The target was a DUF6922 domain-containing protein from the Parcubacteria group.

Target sequence: METQEILKKRSLFWDVGKLDVEKNARFIMERILNFGDVEDFRWARDIYGSDKLKESLLSSRTLNDRSLLFWCNYFKLDKDQCLKTQSSRKQSAFWKR

Starting minibinder sequence: SKKEKRKEAIEKILDEVDESNGKKLSPELRKAIIDLLENDYADVFSDEFSLFMLKFLLIELIEKEGMSEEEIKESIKNQFDFYLENEN

Co-folded model of the target and the binder:
């Protein structure tokens, strides 16, 4: 799948204009981790590498709970760190209800 | 029925896995996966994210090759158990 095709997918990028693979890398990775299918993830892994995906996963405040936990387990990251990140996000969402 | 819809969704995912890999899962493995999910994870079912997890794991596990059917089943169990234990 080519970069232009992925960056134009409405299922991923419904709310933004033109994206740059390098300038907008963090945003693109977070959207794919939240909403991408298998092919989108493989493209991101090929383009950015596993290390950048892990960094985005652990530092993101925009990933939903299910995606955070799935990818944390997939990447074999520290379960306690992933659960701590989940708790922080849930606490924030609770106050913003 | 809800059980029939769940089985159809799982089977559709397995068909997509076959297509992605260019090779069919053995009938024995296909049946084992369906039985595992319906017997041990029936309550996880119709959730669209659970189906994504199944598809992703099967495509990635089979691509890595060298995994036995038992290892594939254990990987599915581990991921679904982790998801269920931490869904709260």

All structures were computed, and so was every verdict on whether a substitution strengthened, weakened or maintained binding; nothing was measured.

## Step 1: Lys64

Glutamate was put in place of Lys64, a residue on the binder's third helix that had no consistent contact with the target. Predicted affinity held about level, and the starting design remained the incumbent.

Glu64 formed a salt bridge with target Arg42, and another appeared between binder Lys55 and target Asp37. Arg42 already paired with the binder's Glu60 and Glu63, so a further acidic partner may have had little to add.

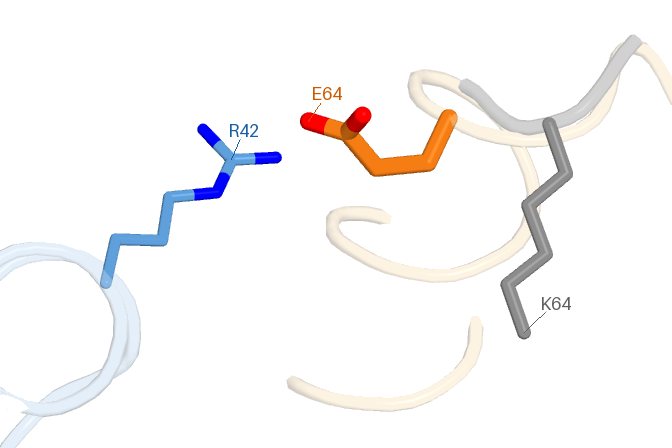
Glutamate (orange) in place of binder Lys64 (gray), with target Arg42 (blue). Throughout, dashed lines are the polar contacts of just the one model drawn; some don't hold up in repeat predictions, and the text doesn't count them.

## Step 2: Lys55

This step tried leucine in place of Lys55, which lay on the binder's third helix against target Val38. Predicted affinity fell, and the lysine stayed.

The binder could not be placed reliably on the target, so no new contacts could be read. Leucine might seem a natural neighbor for valine, but it removed a positive charge within reach of target Asp37, which possibly mattered more.

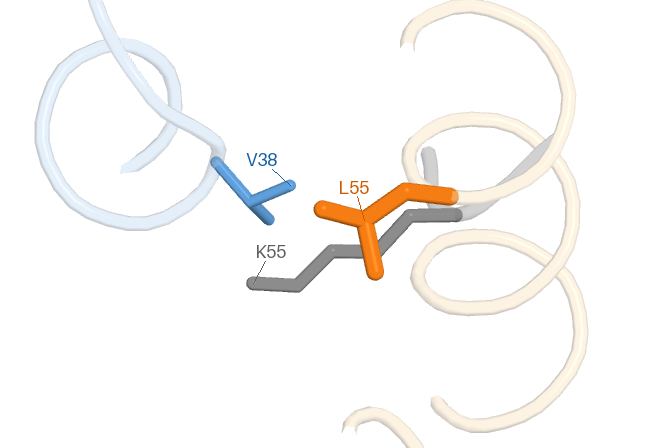
Leucine in place of binder Lys55, with target Val38.

## Step 3: Gln79

On the binder's fourth helix, serine went in place of Gln79, which had rested against target Phe70 and Asn73 and hydrogen-bonded to the latter. There was no appreciable change in predicted affinity, and the incumbent stood.

The shorter serine only grazed Asn73, and binder Phe52 lost its contact with target Trp71. That these losses cost so little suggested that the glutamine was not a main support of the interface.

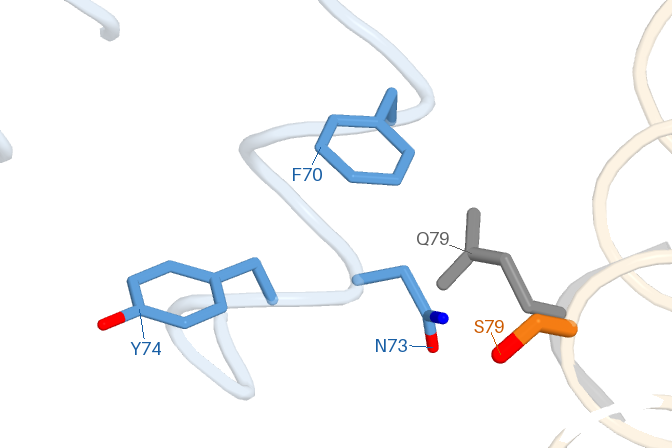
Serine in place of binder Gln79, with target Phe70, Asn73 and Tyr74.

## Step 4: Ser50

The substitution was methionine in place of Ser50, early in the binder's third helix, where the serine had no regular partner on the target. It lowered predicted affinity and was dropped.

No dependable model of the complex emerged, leaving no contacts to explain the result. A long hydrophobic side chain may have fitted poorly at this edge of the interface.

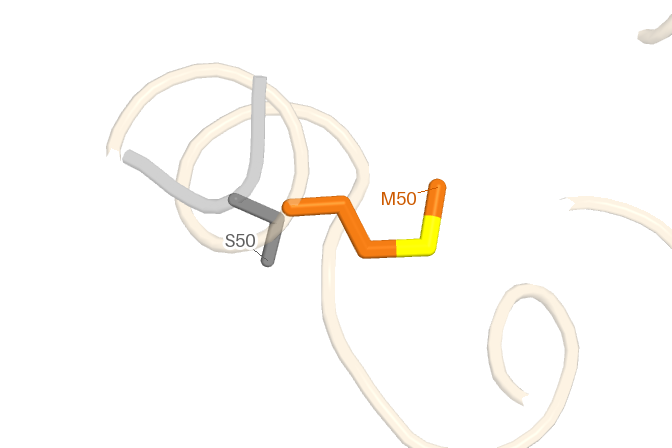
Methionine in place of binder Ser50, with no target residue near enough to draw.

## Step 5: Phe56, Glu60 and Asn86

The binder received methionine in place of Phe56, tyrosine in place of Glu60 and tyrosine in place of Asn86. On the third helix, Phe56 had nestled among target Val38, Phe41, Phe70, Trp71 and Tyr74, while Glu60 had made salt bridges with target Arg42 and Arg45 and a hydrogen bond to Tyr74. Asn86, on the fourth helix, had touched target Leu69. Predicted affinity fell, and none of the three was kept.

The modelled binding arrangement was too uncertain to interpret. Taking a ring out of an aromatic pocket and taking an acid away from the arginines were both plausible costs, but the effects of the three substitutions could not be separated.

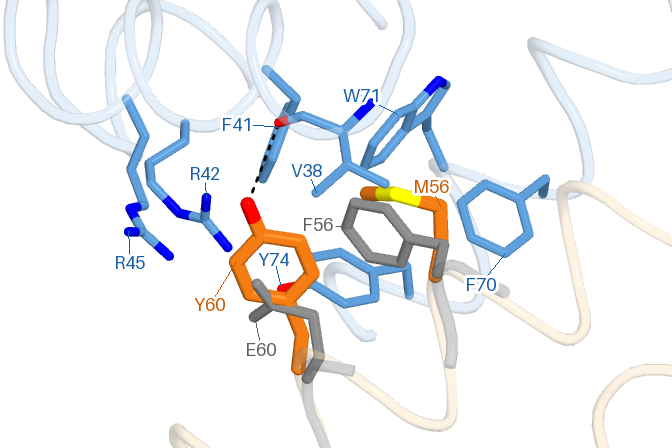
Methionine in place of binder Phe56 and tyrosine in place of binder Glu60, with target Val38, Phe41, Arg42, Arg45, Phe70, Trp71 and Tyr74.

## Step 6: Phe49

Glutamine was tried in place of Phe49, whose ring lay across target Arg66, Ser67 and Phe70 near the start of the binder's third helix. Predicted affinity was essentially unchanged, so the incumbent kept its phenylalanine.

Gln49 hydrogen-bonded to target Asn64 and Ser67. Nearby, binder Ser50 gained a hydrogen bond to target Arg66, binder Lys55 paired with target Asp37, and binder Phe52 exchanged contact with target Phe70 for contact with Gly36. The new polar interactions apparently made up for the lost ring, suggesting that this patch accepted either chemistry.

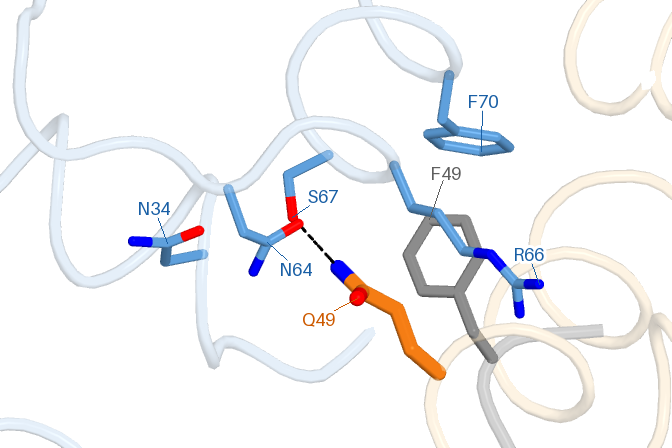
Glutamine in place of binder Phe49, with target Asn34, Asn64, Arg66, Ser67 and Phe70.

## Step 7: Glu60

Asparagine went in place of binder Glu60, the third-helix partner of target Arg42, Arg45 and Tyr74. The result was a fall in predicted affinity, and the glutamate was retained.

The variant gave no trustworthy bound structure. Asparagine is shorter than glutamate and uncharged, so it could not have reproduced the salt bridges. Because this substitution came alone, it pointed more directly than step 5 to the value of an acid that reached the arginines.

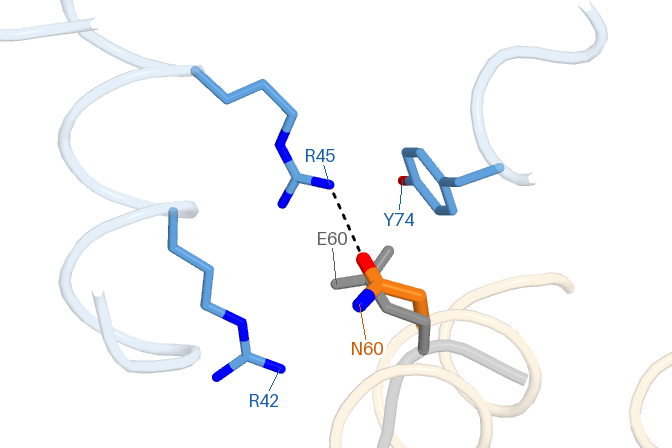
Asparagine in place of binder Glu60, with target Arg42, Arg45 and Tyr74.

## Step 8: Ile59, Lys64 and Gln79

This step combined lysine in place of Ile59 and glutamate in place of Lys64, on the binder's third helix, with histidine in place of Gln79 on the fourth. Ile59 had leaned on target Val38, Lys64 had lacked a stable contact, and Gln79 had met target Phe70 and Asn73. Predicted affinity rose, and the triple variant became the incumbent.

Lys59 preserved the Val38 contact and added a hydrogen bond, involving backbone, with target Arg42. Glu64 only brushed target Arg42 and Arg45. His79 hydrogen-bonded to Asn73 and sat against both it and target Tyr74, a setting that could suit a polar ring. Glu64 alone had been neutral in step 1, so the gain probably required one or both of the other substitutions, though neither was isolated.

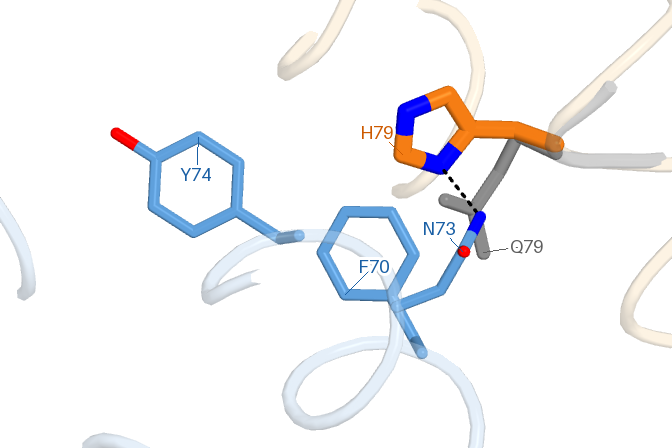
Histidine in place of binder Gln79, with target Phe70, Asn73 and Tyr74.

## Step 9: Asn78

Leucine was put in place of Asn78, a residue on the binder's fourth helix in marginal contact with target Asn73. Predicted affinity dropped below that of the new incumbent, and the substitution was discarded.

Leu78 found no lasting contact with the target. It probably left a hydrophobic group exposed where an amide could meet water or a polar neighbor, although so faint a lost contact explained little.

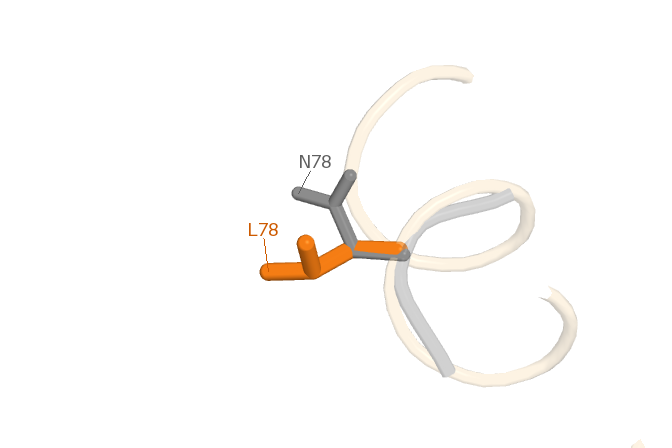
Leucine in place of binder Asn78, with no target residue close enough to show.

## Step 10: Phe82

Next came serine in place of Phe82, which extended from the binder's fourth helix to target Leu69, Asn73 and Lys79. With serine there, predicted affinity fell, and the incumbent was unchanged.

Ser82 hydrogen-bonded to Asn73 but reached neither Leu69 nor Lys79. A surface hydrogen bond, formed in competition with water, was likely a poor exchange for the area the ring had covered.

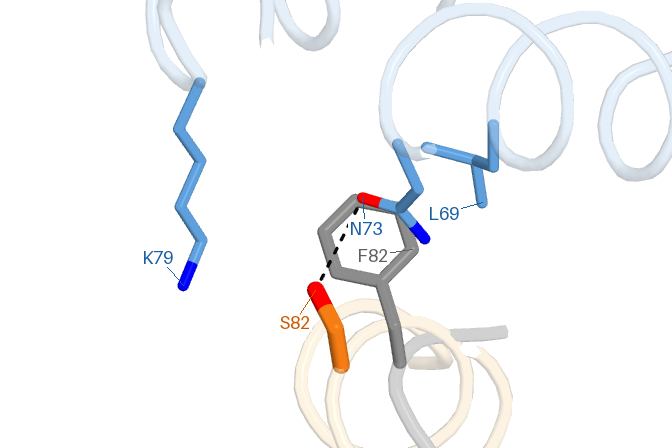
Serine in place of binder Phe82, with target Leu69, Asn73 and Lys79.

## Step 11: Phe52

The binder's third helix took lysine in place of Phe52, which had lain against target Asp37, Phe70 and Trp71. Predicted affinity declined, so the phenylalanine remained.

Lys52 hydrogen-bonded to the backbone of target Gly36 and formed no salt bridge with Asp37. Binder Ser50 and Tyr83 gained hydrogen bonds to target Arg66, but binder Phe49 parted from target Phe70, and binder Lys59 lost its bond to target Arg42. The added polar contacts seemingly could not replace a ring beside the target's aromatic residues.

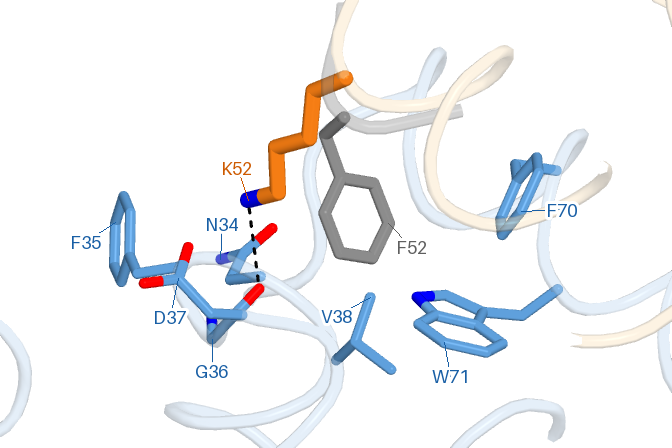
Lysine in place of binder Phe52, with target Asn34, Phe35, Gly36, Asp37, Val38, Phe70 and Trp71.

## Step 12: Tyr83

Isoleucine went in place of Tyr83, on the binder's fourth helix, which in the incumbent rested on target Arg66 and Leu69. A rise in predicted affinity followed, and Ile83 was carried forward.

The isoleucine made only light contact with target Arg66, Leu69 and Phe70. Hydrogen bonds appeared from the binder's Val44 backbone and Ser50 to Arg66, and from binder Asn78 to target Asn73. Meanwhile binder Phe52 left Phe70, and binder Lys59 and Glu60 lost their respective hydrogen bonds to target Arg42 and Tyr74. Removing the bulky ring may have let Arg66 settle among other partners.

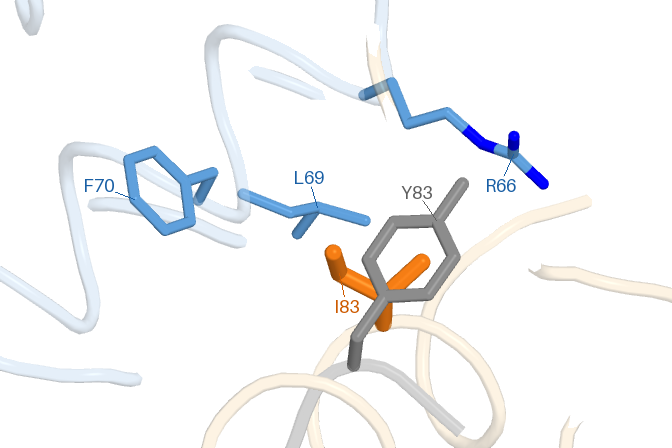
Isoleucine in place of binder Tyr83, with target Arg66, Leu69 and Phe70.

## Step 13: Leu61

Glycine was tried in place of Leu61, a residue of the binder's third helix with no persistent target contact. Predicted affinity rose sharply, and this variant took over as the incumbent.

Gly61 did not engage the target either. Binder Phe52 gained contact with target Gly36, while binder His79 showed anew its hydrogen bond to target Asn73 and its contact with Tyr74. These modest changes did not explain so large a gain. Glycine usually destabilizes a helix, but losing the leucine may have allowed the binder's helices to shift favorably.

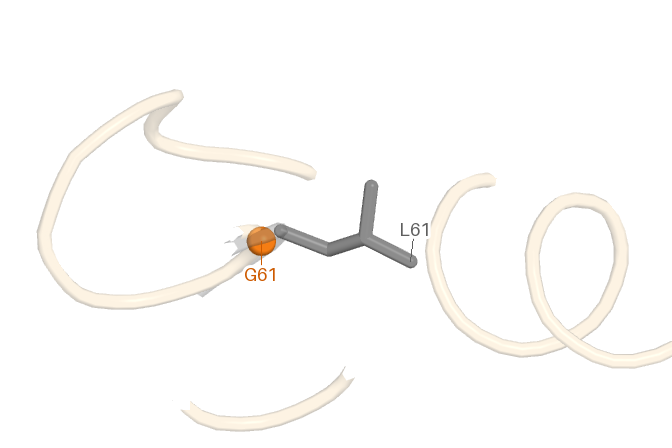
Glycine in place of binder Leu61, with no target residue near enough to include.

## Step 14: Lys59

The substitution was tryptophan in place of Lys59, the binder's third-helix residue lying alongside target Val38. Predicted affinity fell, and Lys59 was kept.

Trp59 lay against target Arg42 instead of Val38. Binder Phe45 and Ile83 gained contact with target Arg66, and binder Glu60 recovered its hydrogen bond to target Tyr74. However, binder Asp47 lost its packing and salt bridge with Arg66, and binder Phe49 came away from target Phe70. Isoleucine and lysine had both fitted against Val38, whereas the much larger indole may have shifted the binder enough to disturb distant contacts.

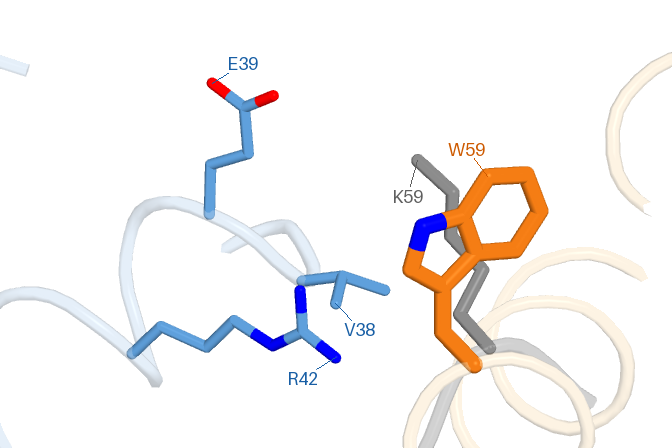
Tryptophan in place of binder Lys59, with target Val38, Glu39 and Arg42.

## Step 15: Phe56, Leu57 and Glu60

The binder's third helix received asparagine in place of Phe56, lysine in place of Leu57 and leucine in place of Glu60. Phe56 had occupied the pocket of target Val38, Phe41, Phe70, Trp71 and Tyr74, Leu57 had touched Phe70, and Glu60 had bridged target Arg42 and Arg45. Predicted affinity fell steeply, and the incumbent stood.

Asn56 hydrogen-bonded to the backbone of target Gly36 and retained only Val38 and Phe70 from the pocket. Lys57 still touched Phe70, while Leu60 met Val38, Phe41, Trp71 and Tyr74. Binder Glu64 took over the arginine salt bridges and bonded to Tyr74, but binder Asp47, Phe49 and Phe52 lost packing with target Arg66, Phe70 and Val38, respectively. The rearrangement probably compensated poorly for the missing ring and put polar groups against a hydrophobic surface, though no single substitution could be blamed.

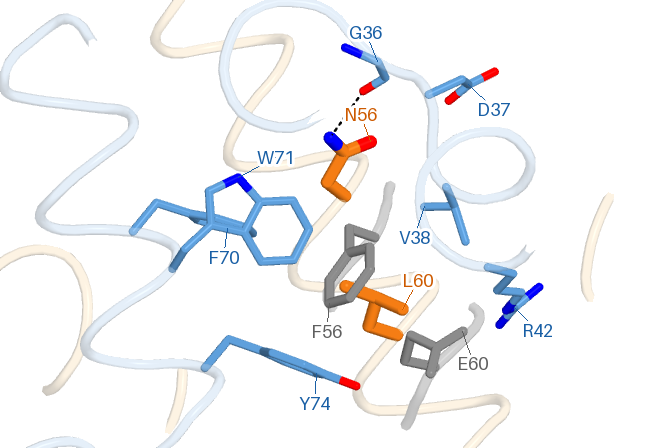
Asparagine in place of binder Phe56 and leucine in place of binder Glu60, with target Gly36, Asp37, Val38, Arg42, Phe70, Trp71 and Tyr74.

## Step 16: Asn86

Aspartate was put in place of Asn86, which touched target Leu69 and Leu83 from the end of the binder's fourth helix. Predicted affinity went down, and the asparagine stayed.

Asp86 kept the Leu69 contact but not the one with Leu83, and binder Ile83 gained contact with target Arg66. The two side chains are nearly the same size, so the likely cost was placing a charge beside leucines.

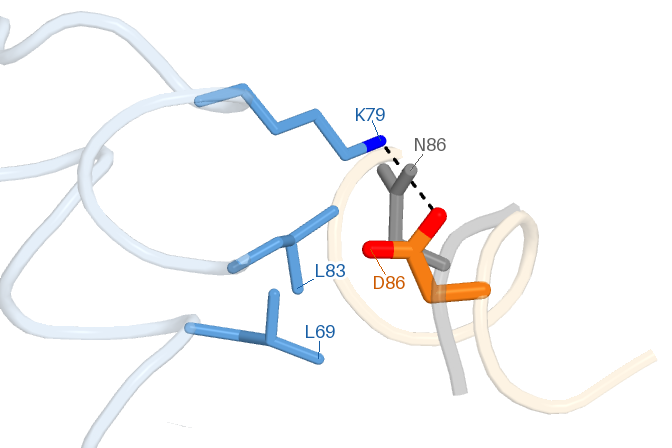
Aspartate in place of binder Asn86, with target Leu69, Lys79 and Leu83.

## The resulting design

The best design was the incumbent from step 13, carrying Lys59, Gly61, Glu64, His79 and Ile83. Its predicted affinity was far above that of the starting design, and its interface was modelled with confidence.

Final sequence: SKKEKRKEAIEKILDEVDESNGKKLSPELRKAIIDLLENDYADVFSDEFSLFMLKFLLKEGIEEEGMSEEEIKESIKNHFDFILENEN

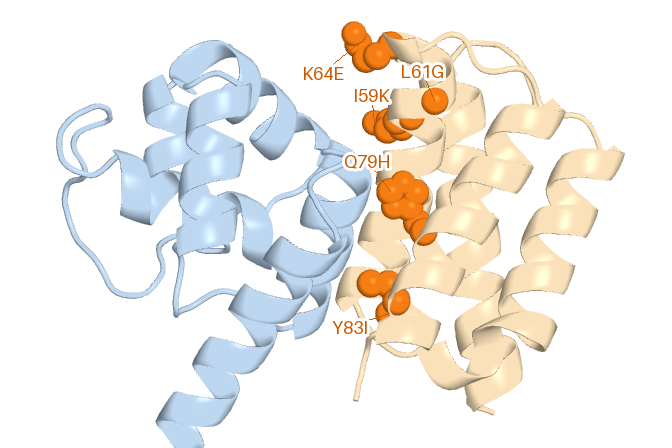
The final complex, with the target in pale blue, the binder in pale orange and the side chains that differ from the start as orange spheres.

## What the predictions favored

The binder's third and fourth helices carried most of the interface. The predictions favored aromatic rings at binder position 52, beside target Trp71, and at 82, over target Leu69. Binder Phe56 filled the central aromatic pocket and appeared worth keeping, although it was only ever replaced in combination. Around this core, the favored designs had glutamate at binder position 60 facing target Arg42 and Arg45, with acidic or polar partners such as binder Asp47 and Ser50 near target Arg66.

Elsewhere on the binder, the predictions preferred isoleucine to tyrosine at 83, lysine at 55 near target Asp37, a side chain slimmer than tryptophan at 59, and neutral amides at 78 and 86. They strongly preferred glycine to leucine at 61, outside the contact surface, for reasons that remained unclear. Positions 49, 64 and 79 tolerated more than one chemistry.

The binder changes to avoid, by these predictions, were trading the rings at 52 or 82 for polar side chains, removing the acid at 60, adding a negative charge at 86, and putting hydrophobic residues at the polar positions 50, 55 and 78.